# Nanobody design against small nuclear ribonucleoprotein G

The binder covers a largely hydrophobic surface of small nuclear ribonucleoprotein G, formed by the helix at the start of the chain, a stretch near its middle and the strand at its end. All structures and changes in binding described here come from computation, not experiment.

Target sequence: MCLTGFMDKKLSLKLNGGRHVQGILQGFDPFMNLVIDECVEMATSGQQNNTGMVVIRGNSIITLEALE

Starting nanobody: QVQLVESGGGLVQAGGSLRLSCVVSGSISSGDEMGWYRQAPGKQRELVAAILSGTILAYVDSVKGRFTISKDNAKKTVYLQMNSLKPEDTADYFCNLDFPGEPGASVWGQGTQVTVSS

Here is the predicted structure of the unmutated complex.
């Protein structure tokens, strides 16, 4: 499974509803639910909102990009 | 048996574009993972882009903003649109189908060569 290659990497996630978060992949399950540490939500104004460690539901994810 | 056939590779100048196609024969499920990998001479095969759980588009850093993965379910075809090509993109490009419930049961195509000249 190719998500293993993204473990511990900083990712950029585009979510439904126009939301955009970045953080470090710490875990995942077969349904693409992701545990993201140091999660920062990017506001459309460019403002950043740090949300810490969160679970991102797989069904909310549109795009996943490695940053490093 | 599932088979994958890539096409669309070729010689293109830097800055150019190519679209790769991967036609799937046989049965696939909506939960299967499909993706594009590439292998340059003397290097290990590396992930380029993937469709995860049938919907999530995943990209590695080196191609983000330049490459787009997509699929056409009616044609059982996965595409890789490659724009702003660089000589570093020169490689043999392989389509892959991975079965999440069956570790080690990946299917690979034979590959299509992409050569980007400066």
């Amino acid at each position: 499974m190719c998500l293993t290659g993204f473990m511990d990497k900083k990712l950029s996630l585009k979510l439904n509803g126009g939301r955009h978060v970045q953080g470090i992949l710490q875990g995942f399950d077969p349904f693409m639910n992701l545990v993201i540490d140091e999660c920062v939500e990017m506001a459309t104004s460019g403002q950043q909102n740090n949300t810490g460690m969160v679970v991102i539901r797989g069904n909310s994810i549109i795009t996943l990009e490695a940053l490093e | 048996q599932v088979q994958l056939v890539e096409s669309g590779g070729g010689l293109v100048q830097a800055g150019g574009s190519l679209r790769l196609s991967c036609v799937v024969s046989g049965s696939i499920s909506s939960g299967d993972e499909m993706g594009w990998y590439r292998q340059a001479p003397g290097k290990q095969r590396e992930l380029v882009a993937a469709i995860l759980s049938g919907t999530i588009l995943a990209y590695v850093d080196s191609v983000k903003g330049r490459f787009t993965i997509s699929k056409d379910n009616a044609k059982k075809t996965v595409y890789l649109q490659m724009n702003s090509l660089k000589p570093e993109d020169t490689a043999d490009y392989f389509c892959n189908l991975d079965f999440p419930g069956e570790p080690g049961a990946s299917v690979w195509g034979q590959g299509t060569q992409v050569t980007v000249s400066s």

Numbering is sequential along each chain and follows no antibody scheme. In the starting model, the binder's CDR2 runs alongside the target's last strand. Binder L57 makes backbone hydrogen bonds with target I62 and L64, and binder Y59 makes them with L64 and A66. Binder L47, L52, I56 and A58 cover the neighbouring nonpolar surface, including target C2, L3, F6, M32 and I61. Binder E33 lies against target M1, while framework residues D61 and K64 meet target L67 and E65, respectively.

Each variant carries one replacement and is compared with the parent sequence, meaning the best design up to that point.

## 1. I56Y

With I56Y in CDR2, the variant ranks far lower than the parent sequence. The isoleucine rests against target M32 and I61, two nonpolar side chains that suit a compact hydrocarbon partner. The tyrosine variant has no reliably predicted binding mode, so its contacts are unknown. A long, flat ring with a polar tip may fit this spot poorly.

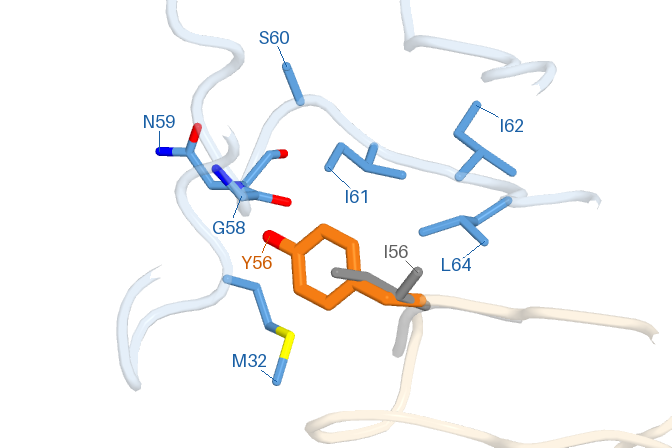
I56Y overlaid on the parent's pose near target M32, I61 and I62, with the old side chain gray, the new one orange and target residues blue. The close-ups each come from a single predicted structure, whose polar contacts are dashed; the description keeps to bonds found in a majority of the models.

## 2. G31D

G31D, in CDR1, ranks about level with the parent sequence. Neither glycine nor aspartate keeps up a contact with the target. The added negative charge apparently has nothing to pair with or disturb, and the parent keeps its glycine.

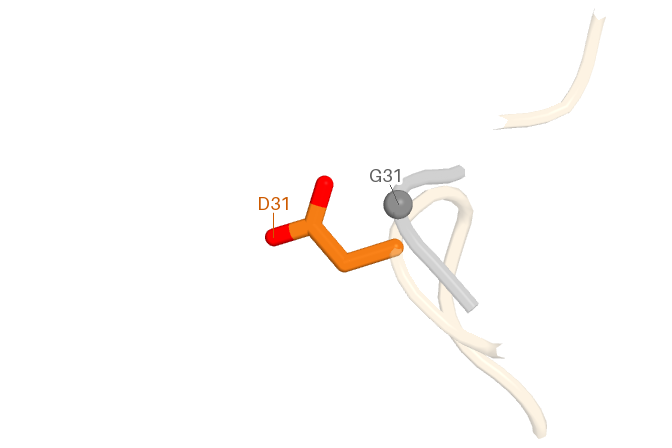
G31D, with no target residue near enough to be drawn.

## 3. E33R

The CDR1 replacement E33R scores far below the parent sequence. The glutamate lies against target M1, and with arginine the complex can no longer be modelled with confidence. The replacement both reverses the charge and lengthens the side chain. A positive group may be unwelcome near the target's amino terminus, although charge and size cannot be separated here.

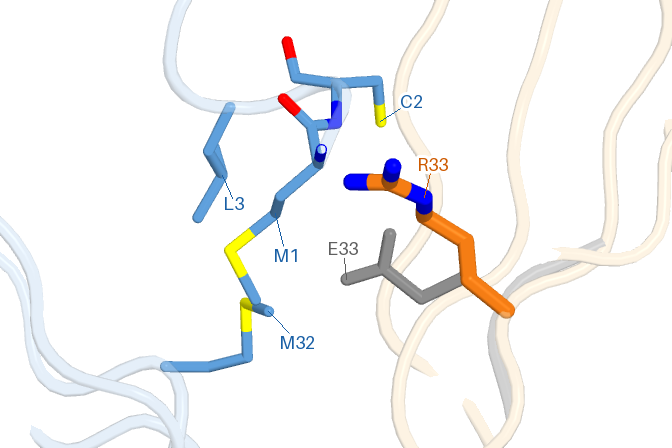
E33R overlaid on the parent's pose beside target M1, C2, L3 and M32.

## 4. Y59F

Y59F, in CDR2, ranks lower than the parent sequence. The tyrosine lies across target T63 and E65 while its backbone bonds to L64 and A66. Phenylalanine lacks only the hydroxyl, yet the variant's placement becomes uncertain. The polar tip may suit these polar neighbours, but no hydrogen bond from it is identified, so the contacts do not fully explain the drop.

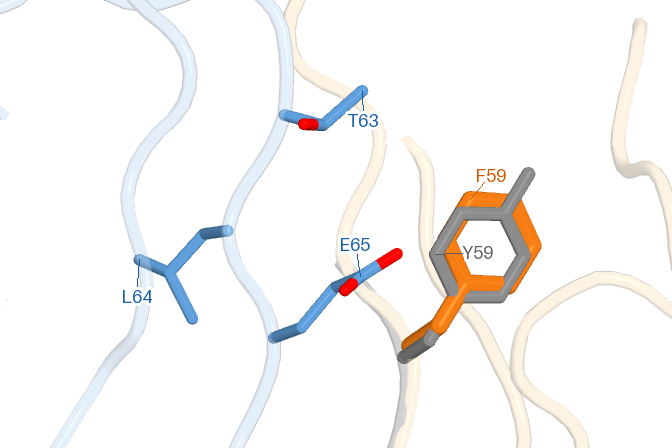
Y59F beside target T63, L64 and E65.

## 5. T55L

Changing CDR2 residue 55 with T55L puts the variant far below the parent sequence. The threonine only grazes target I62, and the leucine variant yields no dependable model of the complex. So faint a contact does not explain the loss. Threonine may instead help to shape the CDR2 turn in a way that the larger, nonpolar leucine cannot.

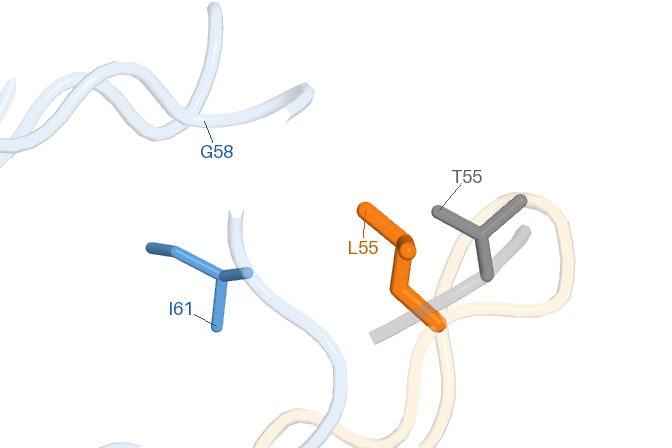
T55L overlaid on the parent's pose near target G58 and I61.

## 6. I56V

The I56V variant scores far below the parent sequence. Valine keeps isoleucine's branching and hydrophobicity and is just one carbon smaller, but the prediction no longer settles on a trustworthy complex. That carbon may be needed to fill the space against target M32 and I61. Together with the tyrosine result, this suggests a narrow tolerance for size and shape.

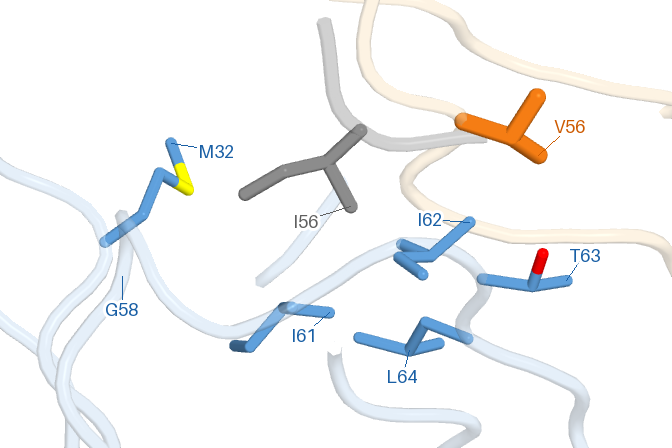
I56V overlaid on the parent's pose near target M32, I61 and L64.

## 7. I56G

I56G also ranks far lower than the parent sequence. Glycine removes the side chain that meets target M32 and I61, and no well-defined binding mode remains. It also adds flexibility right next to binder L57, which pairs with the target strand. All three replacements are consistent with a need for isoleucine's particular fit, so I56 stays.

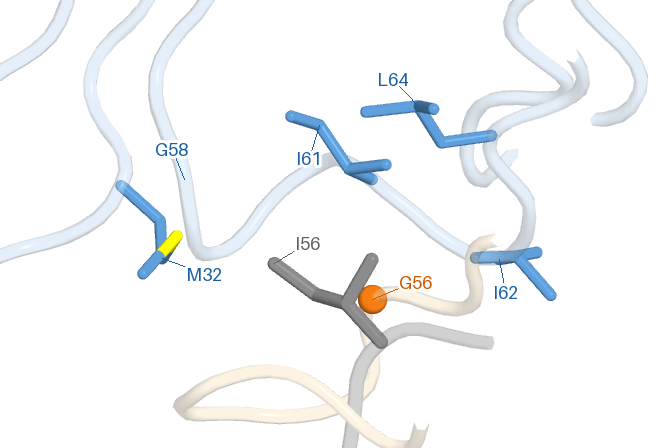
I56G overlaid on the parent's pose near target M32, I61 and L64.

## 8. Y59N

With Y59N, the variant scores below the parent sequence. Asparagine is polar but much shorter than tyrosine, and probably cannot cover target T63 and E65 in the same way. Its actual contacts cannot be read from the uncertain model. Taken with Y59F, the result suggests that neither a ring nor a polar group is enough alone.

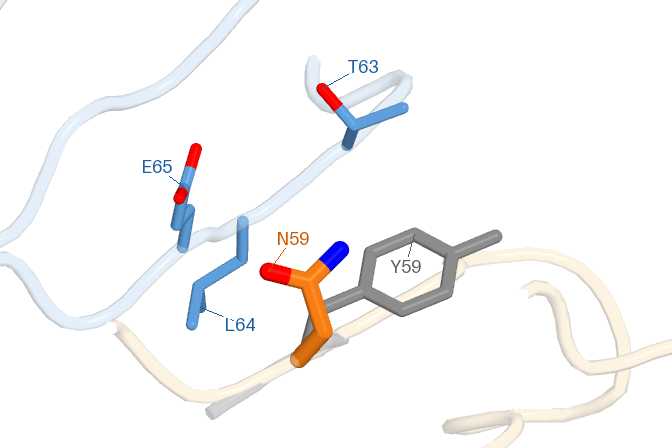
Y59N beside target T63, L64 and E65.

## 9. L52G

L52G, in CDR2, ranks far lower than the parent sequence. The leucine touches target C2, L3 and M32, bridging the first helix and the middle of the chain. With glycine, the nanobody is not placed on the target with any certainty. Removing the side chain probably leaves this hydrophobic patch unfilled.

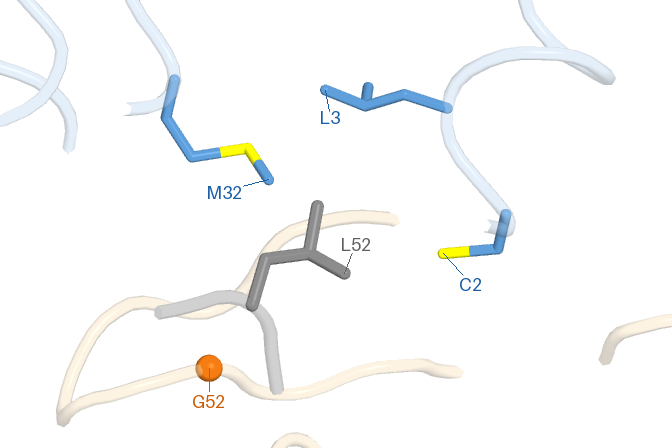
L52G overlaid on the parent's pose next to target C2, L3 and M32.

## 10. S53R

S53R, in CDR2, ranks far higher than the parent sequence. The serine only brushes target P30 and M32, whereas arginine lies against F31 and M32. Its long hydrocarbon stem and flat guanidinium group suit aromatic and methionine neighbours, so the gain probably comes from covering surface that serine cannot reach.

Contacts also appear farther away, between binder D61 and target A66 and between binder K64 and target L67. R53 becomes part of the parent sequence.

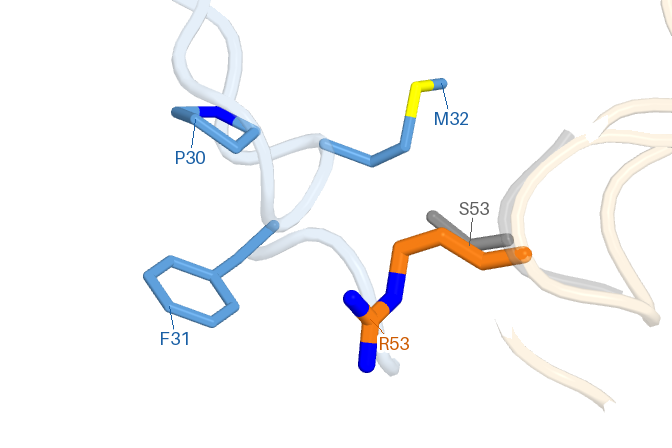
S53R beside target P30, F31 and M32.

## 11. L52F

On the parent sequence that now carries R53, L52F ranks far lower. The leucine's contacts with target C2, L3 and M32 give way to an unreliable model. Phenylalanine is also hydrophobic, so that property alone is evidently insufficient. Its rigid ring may be too broad for the space that glycine would leave empty.

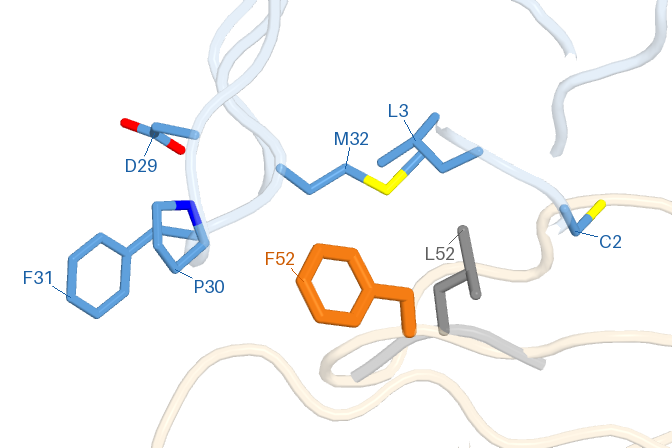
L52F with target C2, L3, F31 and M32 among the surrounding residues.

## 12. G31D

Tried in the presence of R53, G31D again scores about the same as the parent sequence. Binder position 31 has no lasting contact with the target before or after the replacement. It appears to lie outside the interface in both backgrounds, and the aspartate is not carried forward.

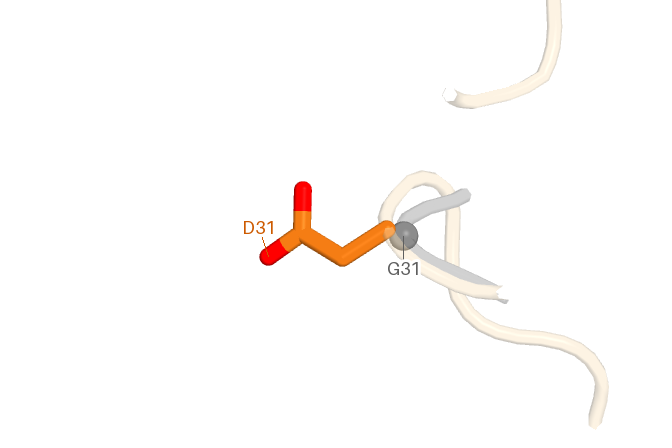
G31D, with no target residue within drawing range.

## 13. L52I

The L52I variant scores above the parent sequence. Isoleucine touches the same target residues as leucine: C2, L3 and M32. The two side chains are equal in size, but isoleucine branches closer to the backbone, which may seat it more snugly or steady the local conformation.

Elsewhere, binder D98 in CDR3 gains a hydrogen bond to the backbone of target M1, and this may contribute too. The parent sequence now carries I52 and R53.

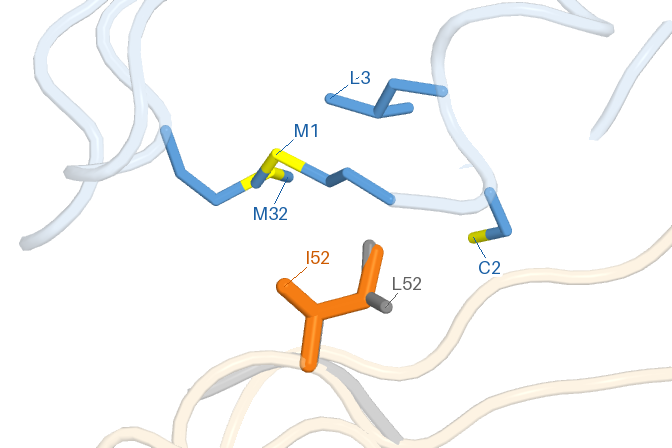
L52I next to target M1, C2, L3 and M32.

## 14. D98L

D98L, in CDR3, drops the variant far below the parent sequence. The aspartate hydrogen-bonds to the backbone of target M1, which a leucine side chain cannot do, and the variant has no convincing modelled complex. As with E33R, an acidic group near the target's amino terminus is lost, suggesting that this region favors polar, negatively charged partners.

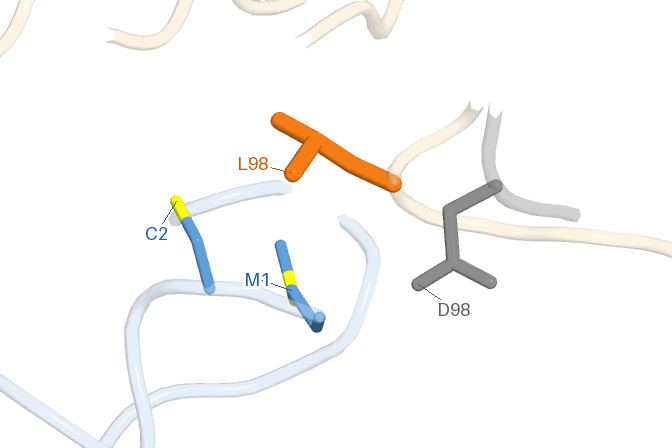
D98L overlaid on the parent's pose near target M1 and C2.

## 15. I52W

With I52W, the variant ranks far lower than the parent sequence. Isoleucine fits against target C2, L3 and M32, while the position of the tryptophan variant is left in doubt. The double ring probably crowds the site. Across the residues tried here, a medium-sized aliphatic side chain appears to fit better than either an aromatic ring or no side chain.

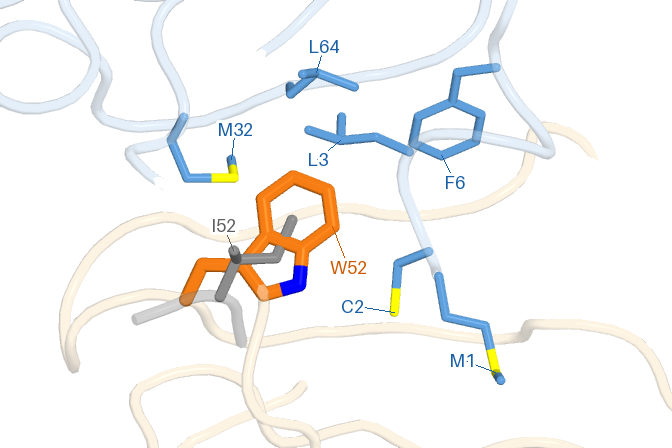
I52W near target C2, L3, F6, M32 and L64.

## 16. Y59M

Y59M scores far below the parent sequence. Methionine preserves the backbone hydrogen bonds with target L64 and A66 and still touches E65, but the contact with T63 is lost. Backbone pairing therefore does not seem to account for this position's whole contribution. Along with the phenylalanine and asparagine results, this points to a preference for tyrosine's combination of a broad ring and a polar tip.

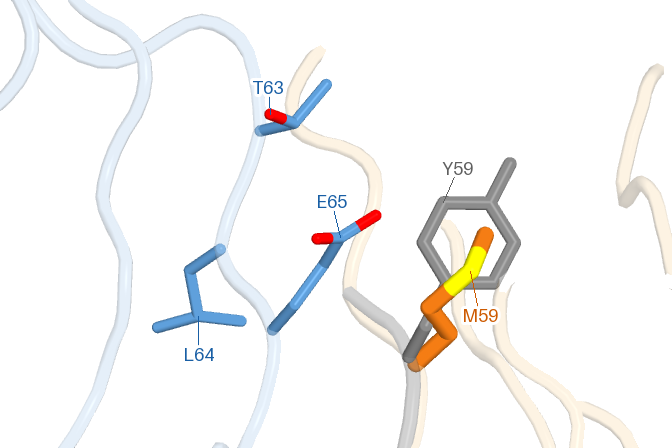
Y59M beside target T63, L64 and E65.

## The best design

The best design overall is that of variant 13, which carries S53R and L52I. It ranks far higher than the starting nanobody, and its interface is predicted with confidence.

Final sequence: QVQLVESGGGLVQAGGSLRLSCVVSGSISSGDEMGWYRQAPGKQRELVAAIIRGTILAYVDSVKGRFTISKDNAKKTVYLQMNSLKPEDTADYFCNLDFPGEPGASVWGQGTQVTVSS

In its model, binder E33 touches target M1 and C2 and hydrogen-bonds to the C2 backbone. At the other end of the site, binder D61 lies against target A66, L67 and E68.

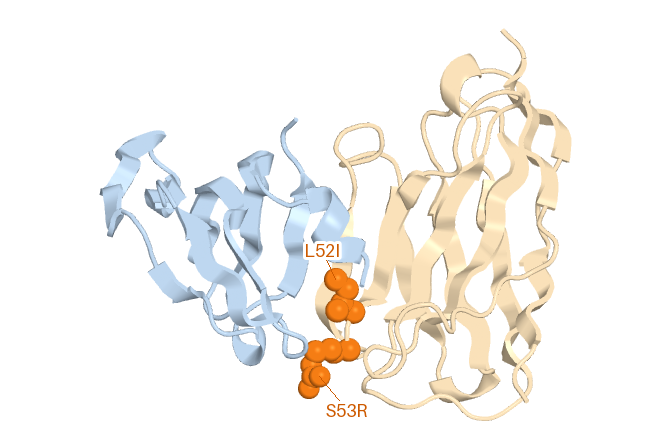
The final complex, with the target pale blue, the binder pale orange and the side chains that differ from the start shown as orange spheres.

## What this target wants from a binder

The predictions favor a CDR2 that pairs with the target's last strand through the backbones of binder residues 57 and 59, with tyrosine at 59 covering target T63 and E65. They favor closely fitting aliphatic side chains on the hydrophobic surface: I52 against target C2, L3 and M32, and I56 against M32 and I61. Arginine at binder position 53 extends the coverage to target F31, while the acidic E33 and D98 supply hydrogen bonds to the start of the target chain. Binder L47, A58, D61 and K64 also make contact, but their preferences are untested.

The predictions disfavor aromatic rings or glycine at binder positions 52 and 56, and even the small step to valine at 56. They also argue against leucine in place of T55, losing either acid near target M1, and exchanging Y59 for phenylalanine, asparagine or methionine. Aspartate at binder position 31 makes little predicted difference.